User: Which surface of the target, a DUF3768 domain-containing protein from Sphingomonadaceae, does this nanobody cover?

Target: MTSTISRIAELNDRVRLGLDRNARIVMTATCLATLAGGDRIVSEAVAQAAVLAAVRRYEFKPDDGPKRNYGQFELEGHIVCFRIDYYDPSLEWGSEDPADAAVTVRVLTIMLPCDD

Starting nanobody: QGQLVESGGGLVQPGGSLRLSCADAGSSSNVIERGWYRQAPGKERELVARIDNAGSITSADFVKGRFTISRDNAKSTLYLQMNSLKPEDTAMYYCAKLVLTPGFIELEYWGQGTRVTVSA

Predicted structure:
């Protein structure tokens, strides 16, 4: 029997891996501008691709918690974090059941720690 | 680059009115949504009202009938008319916009906020 927490983590992984077609992927403009201003990341398109790849490859640490809905990593000398939030389909309210994909829209937000 | 600057906040008595403005010095192309959010001390940021590029408005239940979001596309300015203000409306009010990129990532831009204080 899959626990509620394991189901939530599975659905969160699908978003992180780009497998949830209904999810919304949001990046703060501050995060994008910071990453695109470096020597090795020379455009916003390259910065977006690099951040998404890093989120996809993220390896959760023992301290990250079992829901796999938050992570923090270093990219090109900057600390970047991501968080998955759960909403109802209208995006007005929190989801009634984050373990039920049919009633949940996941929003993955990529940001700097100061944006949180 | 989107820079959003809120104005119009201040101190007002219960029952009073304020009109918040949000000037957007950035481009309006590919903006899919604009909105007002607020954050009271010790609370999480919450939606007040938003308007999408088709003109569809979503408002939080707590502002029903009291606050009206509107926009002036010629001036690239978003407004929030706040009437019948209550002490619980005391918060920092933020303007935000969402811009859709060719990569289908939504870029979220935030202003620095304007403070609204409702007290006798």
């Amino acid at each position: 029997m899959t626990s509620t927490i394991s189901r939530i983590a599975e659905l969160n992984d699908r978003v992180r891996l780009g497998l949830d077609r209904n999810a919304r992927i949001v990046m703060t403009a501050t995060c994008l501008a910071t990453l695109a201003g470096g020597d090795r990341i020379v455009s916003e398109a390259v910065a977006q691709a690099a951040v998404l790849a890093a989120v996809r490859r993220y390896e959760f640490k023992p301290d990250d918690g079992p829901k796999r809905n938050y992570g923090q990593f270093e990219l090109e000398g900057h600390i970047v974090c991501f968080r998955i939030d759960y909403y109802d389909p209208s995006l007005e309210w929190g989801s009634e059941d984050p373990a039920d994909a049919a009633v949940t829209v996941r929003v993955l937000t990529i940001m700097l720690p100061c944006d949180d | 680059q989107g820079q959003l600057v809120e104005s119009g906040g201040g101190l007002v008595q219960p029952g009073g009115s304020l009109r918040l403005s949000c000037a957007d010095a950035g481009s309006s192309s590919n903006v899919i949504e604009r909105g007002w959010y607020r954050q009271a001390p010790g609370k999480e940021r919450e939606l007040v009202a938003r308007i999408d590029n088709a003109g569809s408005i979503t408002s939080a239940d707590f502002v029903k009938g009291r606050f009206t979001i509107s926009r002036d596309n010629a001036k690239s300015t978003l407004y929030l008319q706040m009437n019948s203000l209550k002490p619980e409306d005391t918060a920092m009010y933020y303007c935000a916009k969402l811009v859709l990129t060719p990569g289908f990532i939504e870029l979220e831009y935030w202003g620095q906020g304007t403070r609204v204080t409702v007290s006798a």

Model: It covers the target's strand from Arg24 to Thr28, the helical residues Ala29, Leu32, Gln48 and Leu52, and a loop around Leu91. The nanobody's CDR3 pairs with the strand, backbone to backbone, while CDR2 and the framework meet the loop. Every structure and binding outcome here comes from computation rather than experiment. Numbering is sequential along each chain, with no antibody scheme.

User: The best design so far is our baseline. How does changing the nanobody's tyrosine 109 to arginine stack up against it?

Model: Behind it in predicted binding. Tyr109, in CDR3, rests against the target's Ala29, whereas the arginine design cannot be placed reliably. A flexible, charged chain probably covers that small nonpolar residue less well than a ring.

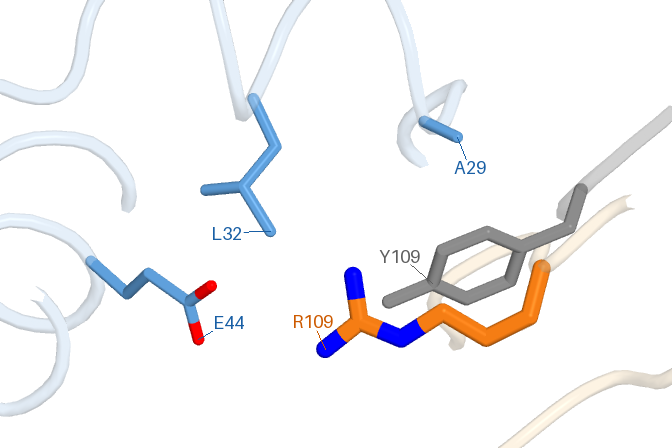
Tyrosine 109 to arginine, with the old side chain gray, the new one orange, and target Ala29, Leu32 and Glu44 blue. These views use one predicted model apiece and draw its polar contacts as dashes; only those that persist from model to model count as bonds in the text.

User: Describe binding with tyrosine 109 to isoleucine.

Model: It is predicted to be far weaker than the baseline's. No dependable arrangement replaces the one with tyrosine on target Ala29, suggesting that hydrophobicity alone is insufficient here.

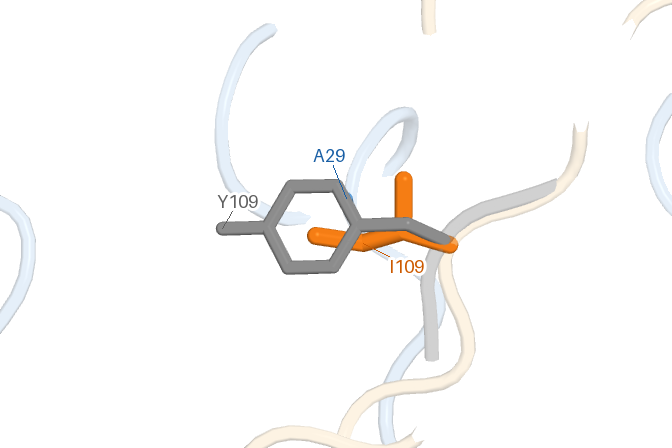
Tyrosine 109 to isoleucine, overlaid on the earlier pose beside target Ala29.

User: What's the outcome of glutamate 108 to isoleucine with tyrosine 109 to leucine?

Model: A large predicted reduction in binding. The binder's Glu108 lies against target Val26 and Thr28 and makes backbone hydrogen bonds with Met27 and Ala29, while Tyr109 covers Ala29. The new design's placement is uncertain, and neither change can be blamed alone.

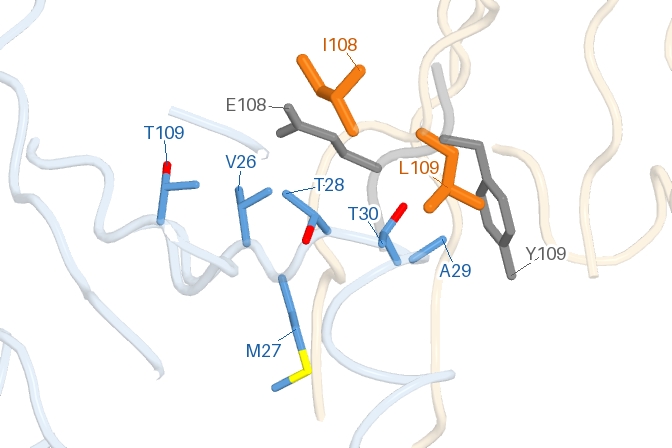
Glutamate 108 to isoleucine and tyrosine 109 to leucine, overlaid on the earlier pose near target Val26 through Thr30.

User: Does glutamate 106 to valine make a tighter or looser binder?

Model: Looser, by prediction. The binder's Glu106 forms a salt bridge with target Arg24, touches Val26 and pairs with the backbone of Ile25 and Met27. Valine cannot supply the charge, which may be why this design finds no clear position.

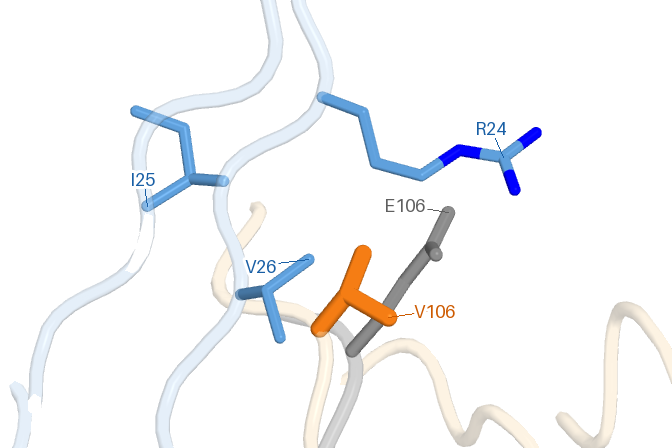
Glutamate 106 to valine, with target Arg24, Ile25 and Val26.

User: Where does glutamate 106 to tyrosine with leucine 107 to tyrosine stand against the baseline?

Model: Far behind in computed binding. The acid facing target Arg24 is gone, as is the leucine nestled against target Met27 and Leu32. The new contacts are unresolved, but lost charge and crowding by two rings are both plausible causes.

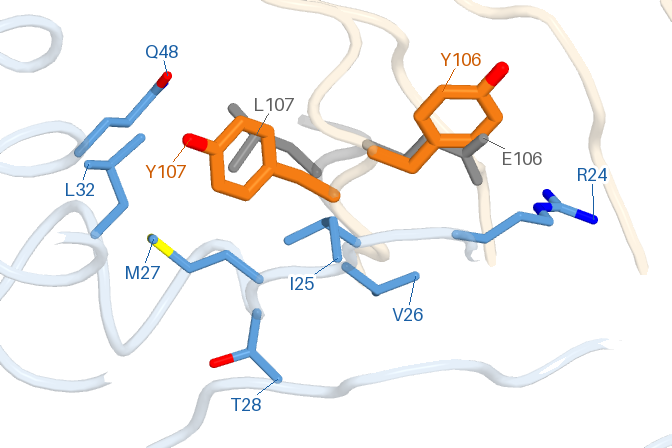
Glutamate 106 to tyrosine and leucine 107 to tyrosine, overlaid on the earlier pose near target Arg24, Met27 and Leu32.

User: Describe how arginine 50 to tryptophan with threonine 101 to glutamine binds.

Model: Much more weakly than the baseline, as modelled. Arg50 in CDR2 hydrogen-bonds to the backbone of target Ser90 and Leu91, while Thr101 in CDR3 only grazes target Gln48. The changed design has no trustworthy pose. A rigid indole may be unable to reproduce arginine's bonds, though the two effects are not separated.

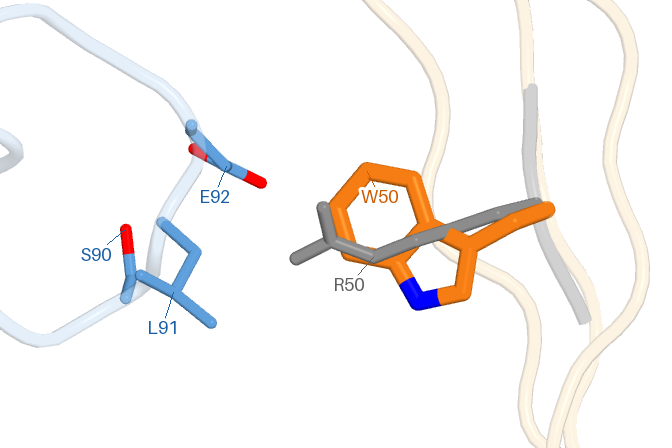
Arginine 50 to tryptophan, overlaid on the earlier pose near target Ser90, Leu91 and Glu92.

User: What comes of isoleucine 105 to methionine with glutamate 106 to aspartate?

Model: A reduction in predicted binding. The binder's Ile105 sits among target Ile25, Met27, Gln48 and Leu52, and it is unclear where the new side chains go. Methionine may be too flexible, or aspartate too short to meet target Arg24 well. Even conservative changes can be costly together.

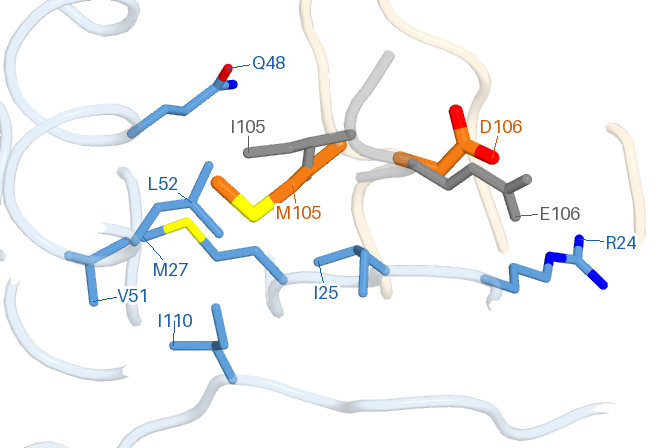
Isoleucine 105 to methionine and glutamate 106 to aspartate, with target Arg24, Ile25, Met27, Gln48 and Leu52.

User: Is glutamate 106 to leucine tighter or looser than the baseline?

Model: It is expected to be looser. Leucine is close to glutamate in size but cannot form the salt bridge with target Arg24, and no convincing complex emerges. As with valine, the missing charge is a likely cause.

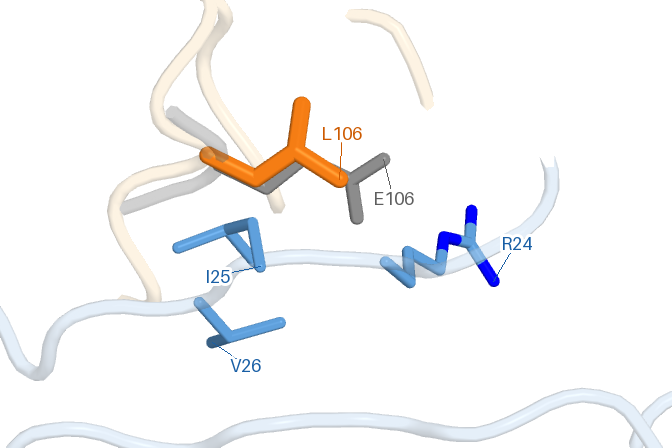
Glutamate 106 to leucine, with target Arg24, Ile25 and Val26.

User: How does serine 59 to tyrosine with glutamate 106 to phenylalanine stack up?

Model: Behind the baseline, by prediction. Ser59 in CDR2 has no consistent target contact, and phenylalanine removes the acid that meets target Arg24. That loss fits the other results at 106, but the geometry is uncertain and the tyrosine may also matter.

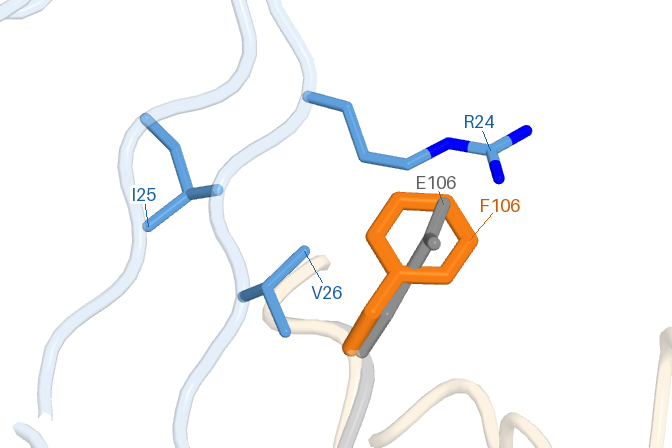
Glutamate 106 to phenylalanine, with target Arg24, Ile25 and Val26.

User: Describe binding with glutamate 108 to leucine.

Model: It is predicted to be tighter, and this design becomes the baseline. Leu108 keeps the backbone bonds to target Met27 and Ala29 and the packing against Val26, while the Thr28 contact drops away. A nonpolar side chain probably suits the valine better than a carboxylate, which is costly to shield from water.

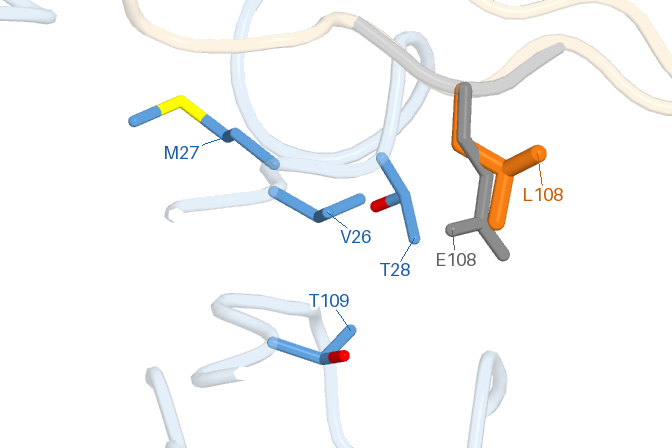
Glutamate 108 to leucine, with target Val26, Met27 and Thr28.

User: What's the outcome of phenylalanine 104 to glycine?

Model: A predicted improvement, carried forward alongside Leu108. Both residues merely brush target Ile25, so contacts do not explain it. Glycine may let CDR3 bend more comfortably.

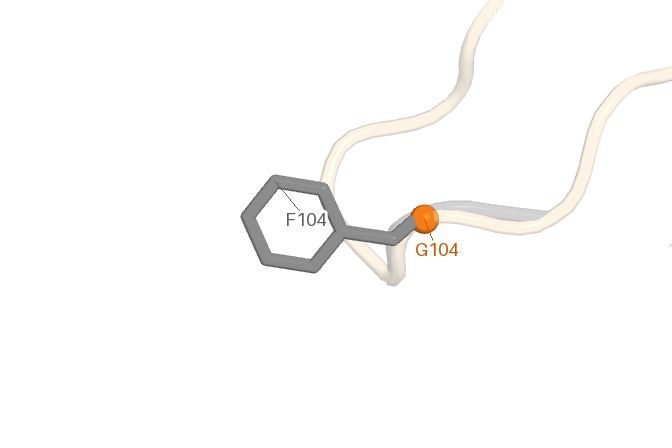
Phenylalanine 104 to glycine, with no target residue near enough to draw.

User: Does arginine 50 to isoleucine give tighter or looser binding?

Model: Far looser, as computed. In the baseline, Arg50 bonds to the backbone of target Ser90 and Leu91 and also leans on Leu91. Ile50 makes no lasting contact, presumably because it lacks both the reach and the side-chain hydrogen-bond donors.

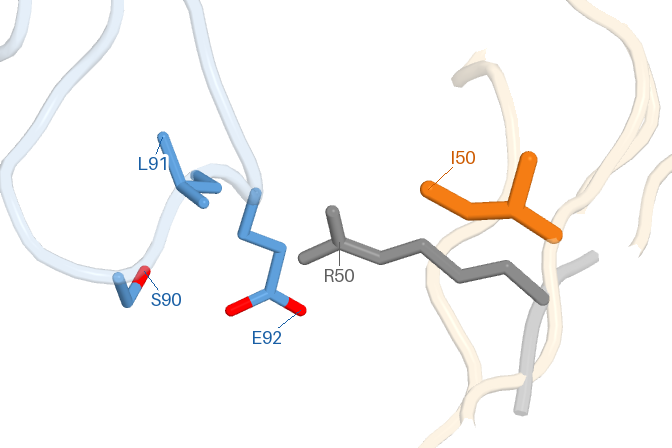
Arginine 50 to isoleucine, with target Ser90, Leu91 and Glu92.

User: How does glycine 104 to methionine compare with the baseline?

Model: It falls behind in predicted binding. Methionine, like glycine, hardly reaches target Ile25, so contacts again offer no explanation. With both larger residues trailing glycine, backbone freedom may be what counts.

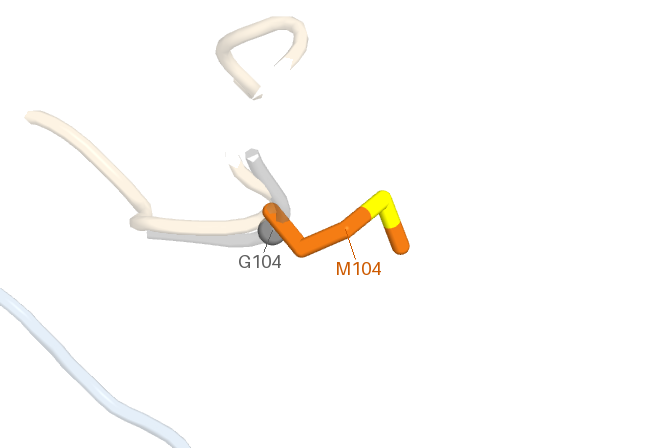
Glycine 104 to methionine, with no target residue near enough to draw.

User: Describe how isoleucine 105 to tyrosine binds.

Model: More weakly than the baseline, in the prediction. Tyr105 still meets target Ile25, Met27 and Leu52 but loses isoleucine's contact with Gln48. A flat ring seems to fit this patch between strand and helix less well than a compact, branched chain.

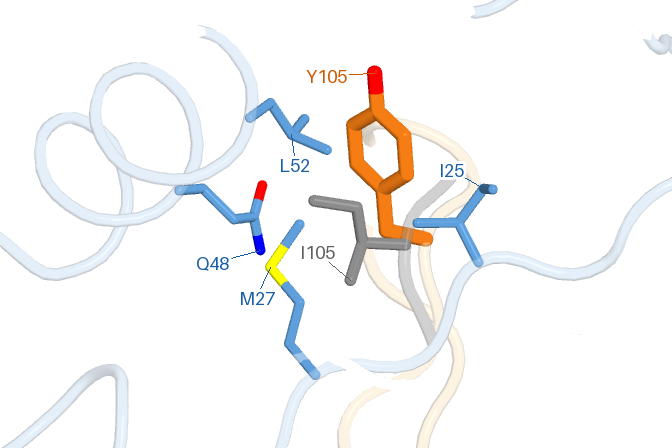
Isoleucine 105 to tyrosine, with target Ile25, Met27, Gln48 and Leu52.

User: What results from glycine 103 to leucine with leucine 107 to isoleucine?

Model: An improvement in computed binding, and both changes join the baseline. Gly103 has no regular partner, whereas Leu103 lies against target Gln48. Ile107 keeps the contact with target Leu32 and trades Met27 for Ala29. Fuller coverage of the helical residues may help, but neither change earns the credit alone.

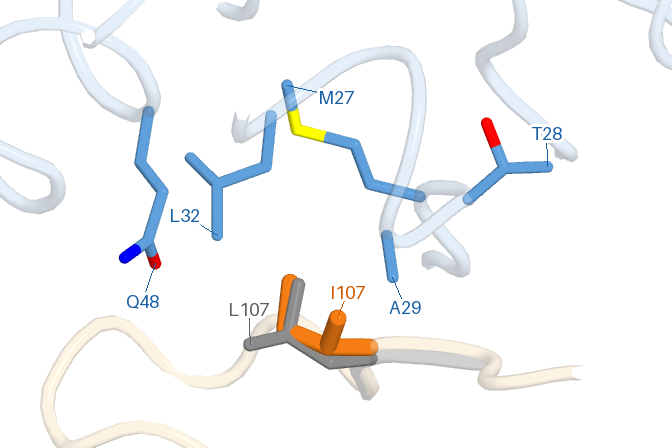
Leucine 107 to isoleucine, with target Met27, Ala29, Leu32 and Gln48.

User: Is isoleucine 107 to tryptophan tighter or looser?

Model: Much looser, by prediction. Ile107 fits against target Ala29 and Leu32, while the tryptophan design has no well-defined placement. The indole is probably too bulky to sit beside the paired strands.

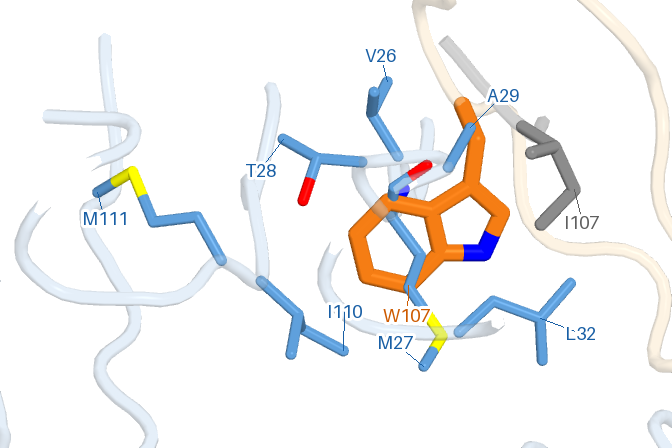
Isoleucine 107 to tryptophan, overlaid on the earlier pose near target Met27, Ala29 and Leu32.

User: How does leucine 108 to histidine stack up?

Model: Behind the baseline in modelled binding. His108 preserves the backbone bonds to target Met27 and Ala29 but loses leucine's packing against Val26. This supports the idea that leucine's nonpolar surface adds something beyond strand pairing.

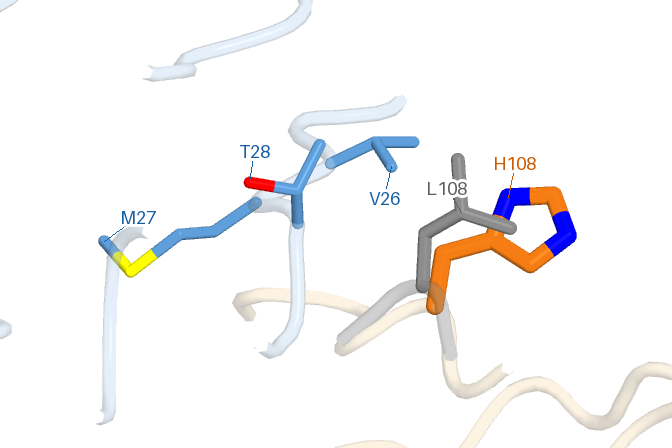
Leucine 108 to histidine, with target Val26, Met27 and Thr28.

User: Describe binding with isoleucine 105 to leucine and tyrosine 109 to serine.

Model: It is predicted to be far weaker. In this baseline, Ile105 touches target Gln48 and Leu52, and Tyr109 covers target Ala29. With the changes, the nanobody shifts and neither new residue holds a contact. Losing the ring is a plausible cause, given the other results at 109, but leucine may contribute.

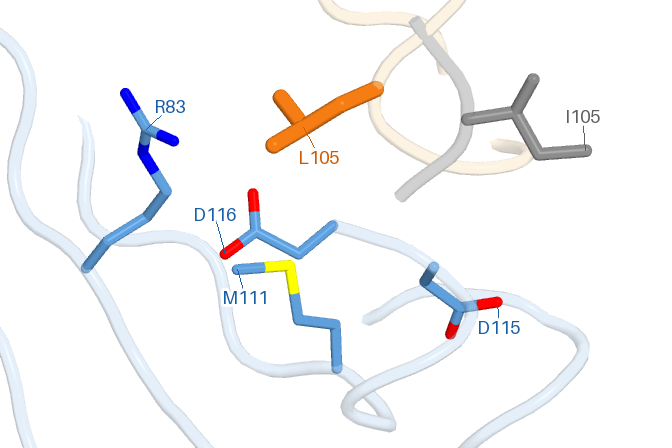
Isoleucine 105 to leucine, with the old binder overlaid on the new pose near target Arg83, Met111, Asp115 and Asp116.

User: What's the outcome of threonine 58 to isoleucine?

Model: No meaningful shift in predicted binding, so the baseline keeps threonine. Either CDR2 residue rests against target Glu92, suggesting the hydroxyl is dispensable. Elsewhere, the binder's Glu33 loses a salt bridge with target Arg24, and its Leu108 loses contact with target Val26. The contacts do not explain why those losses leave the outcome level.

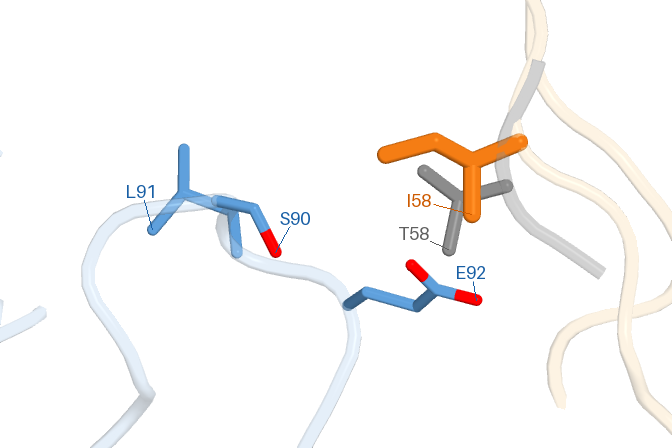
Threonine 58 to isoleucine, with target Ser90, Leu91 and Glu92.

User: Which design ranks best overall?

Model: The one combining glutamate 108 to leucine, phenylalanine 104 to glycine, glycine 103 to leucine and leucine 107 to isoleucine. Its predicted binding is far better than the starting nanobody's, and its interface is modelled with confidence.

Its sequence: QGQLVESGGGLVQPGGSLRLSCADAGSSSNVIERGWYRQAPGKERELVARIDNAGSITSADFVKGRFTISRDNAKSTLYLQMNSLKPEDTAMYYCAKLVLTPLGIEILYWGQGTRVTVSA

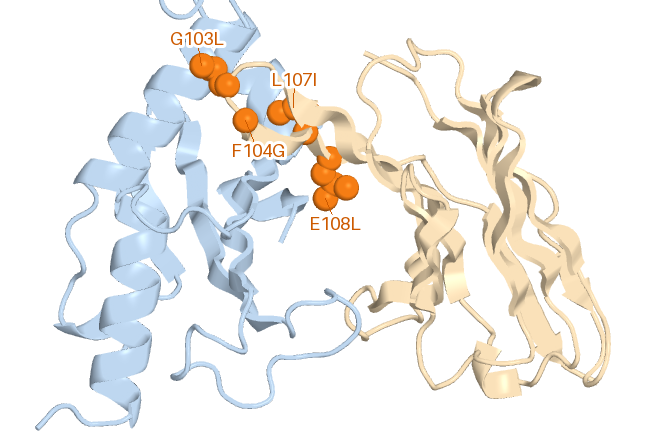
The whole final complex, with the target pale blue, the binder pale orange and side chains that differ from the start as orange spheres.

User: What does this target want from a binder?

Model: The predictions favor a CDR3 whose positions 106 and 108 pair with the backbone of target Ile25, Met27 and Ala29. They favor glutamate at 106, which shares target Arg24 with Glu33 of CDR1, and arginine at 50 to reach the backbone of target Leu91.

Around these anchors, they favor aliphatic side chains: Ile105 on target Gln48 and Leu52, Leu108 on target Val26 and, assessed only as a pair, Leu103 on target Gln48 with Ile107 on target Ala29 and Leu32. Tyrosine is preferred at 109, over target Ala29, and glycine at 104. The binder's Thr58, Asp61 and Thr101 complete the interface at target Glu92, Trp93 and Gln48 respectively, with isoleucine also tolerated at 58.

The predictions argue against removing the charge at 50 or 106, replacing Tyr109, putting aromatic rings at 105 or 107, adding bulk at 104, or using glutamate or histidine at 108.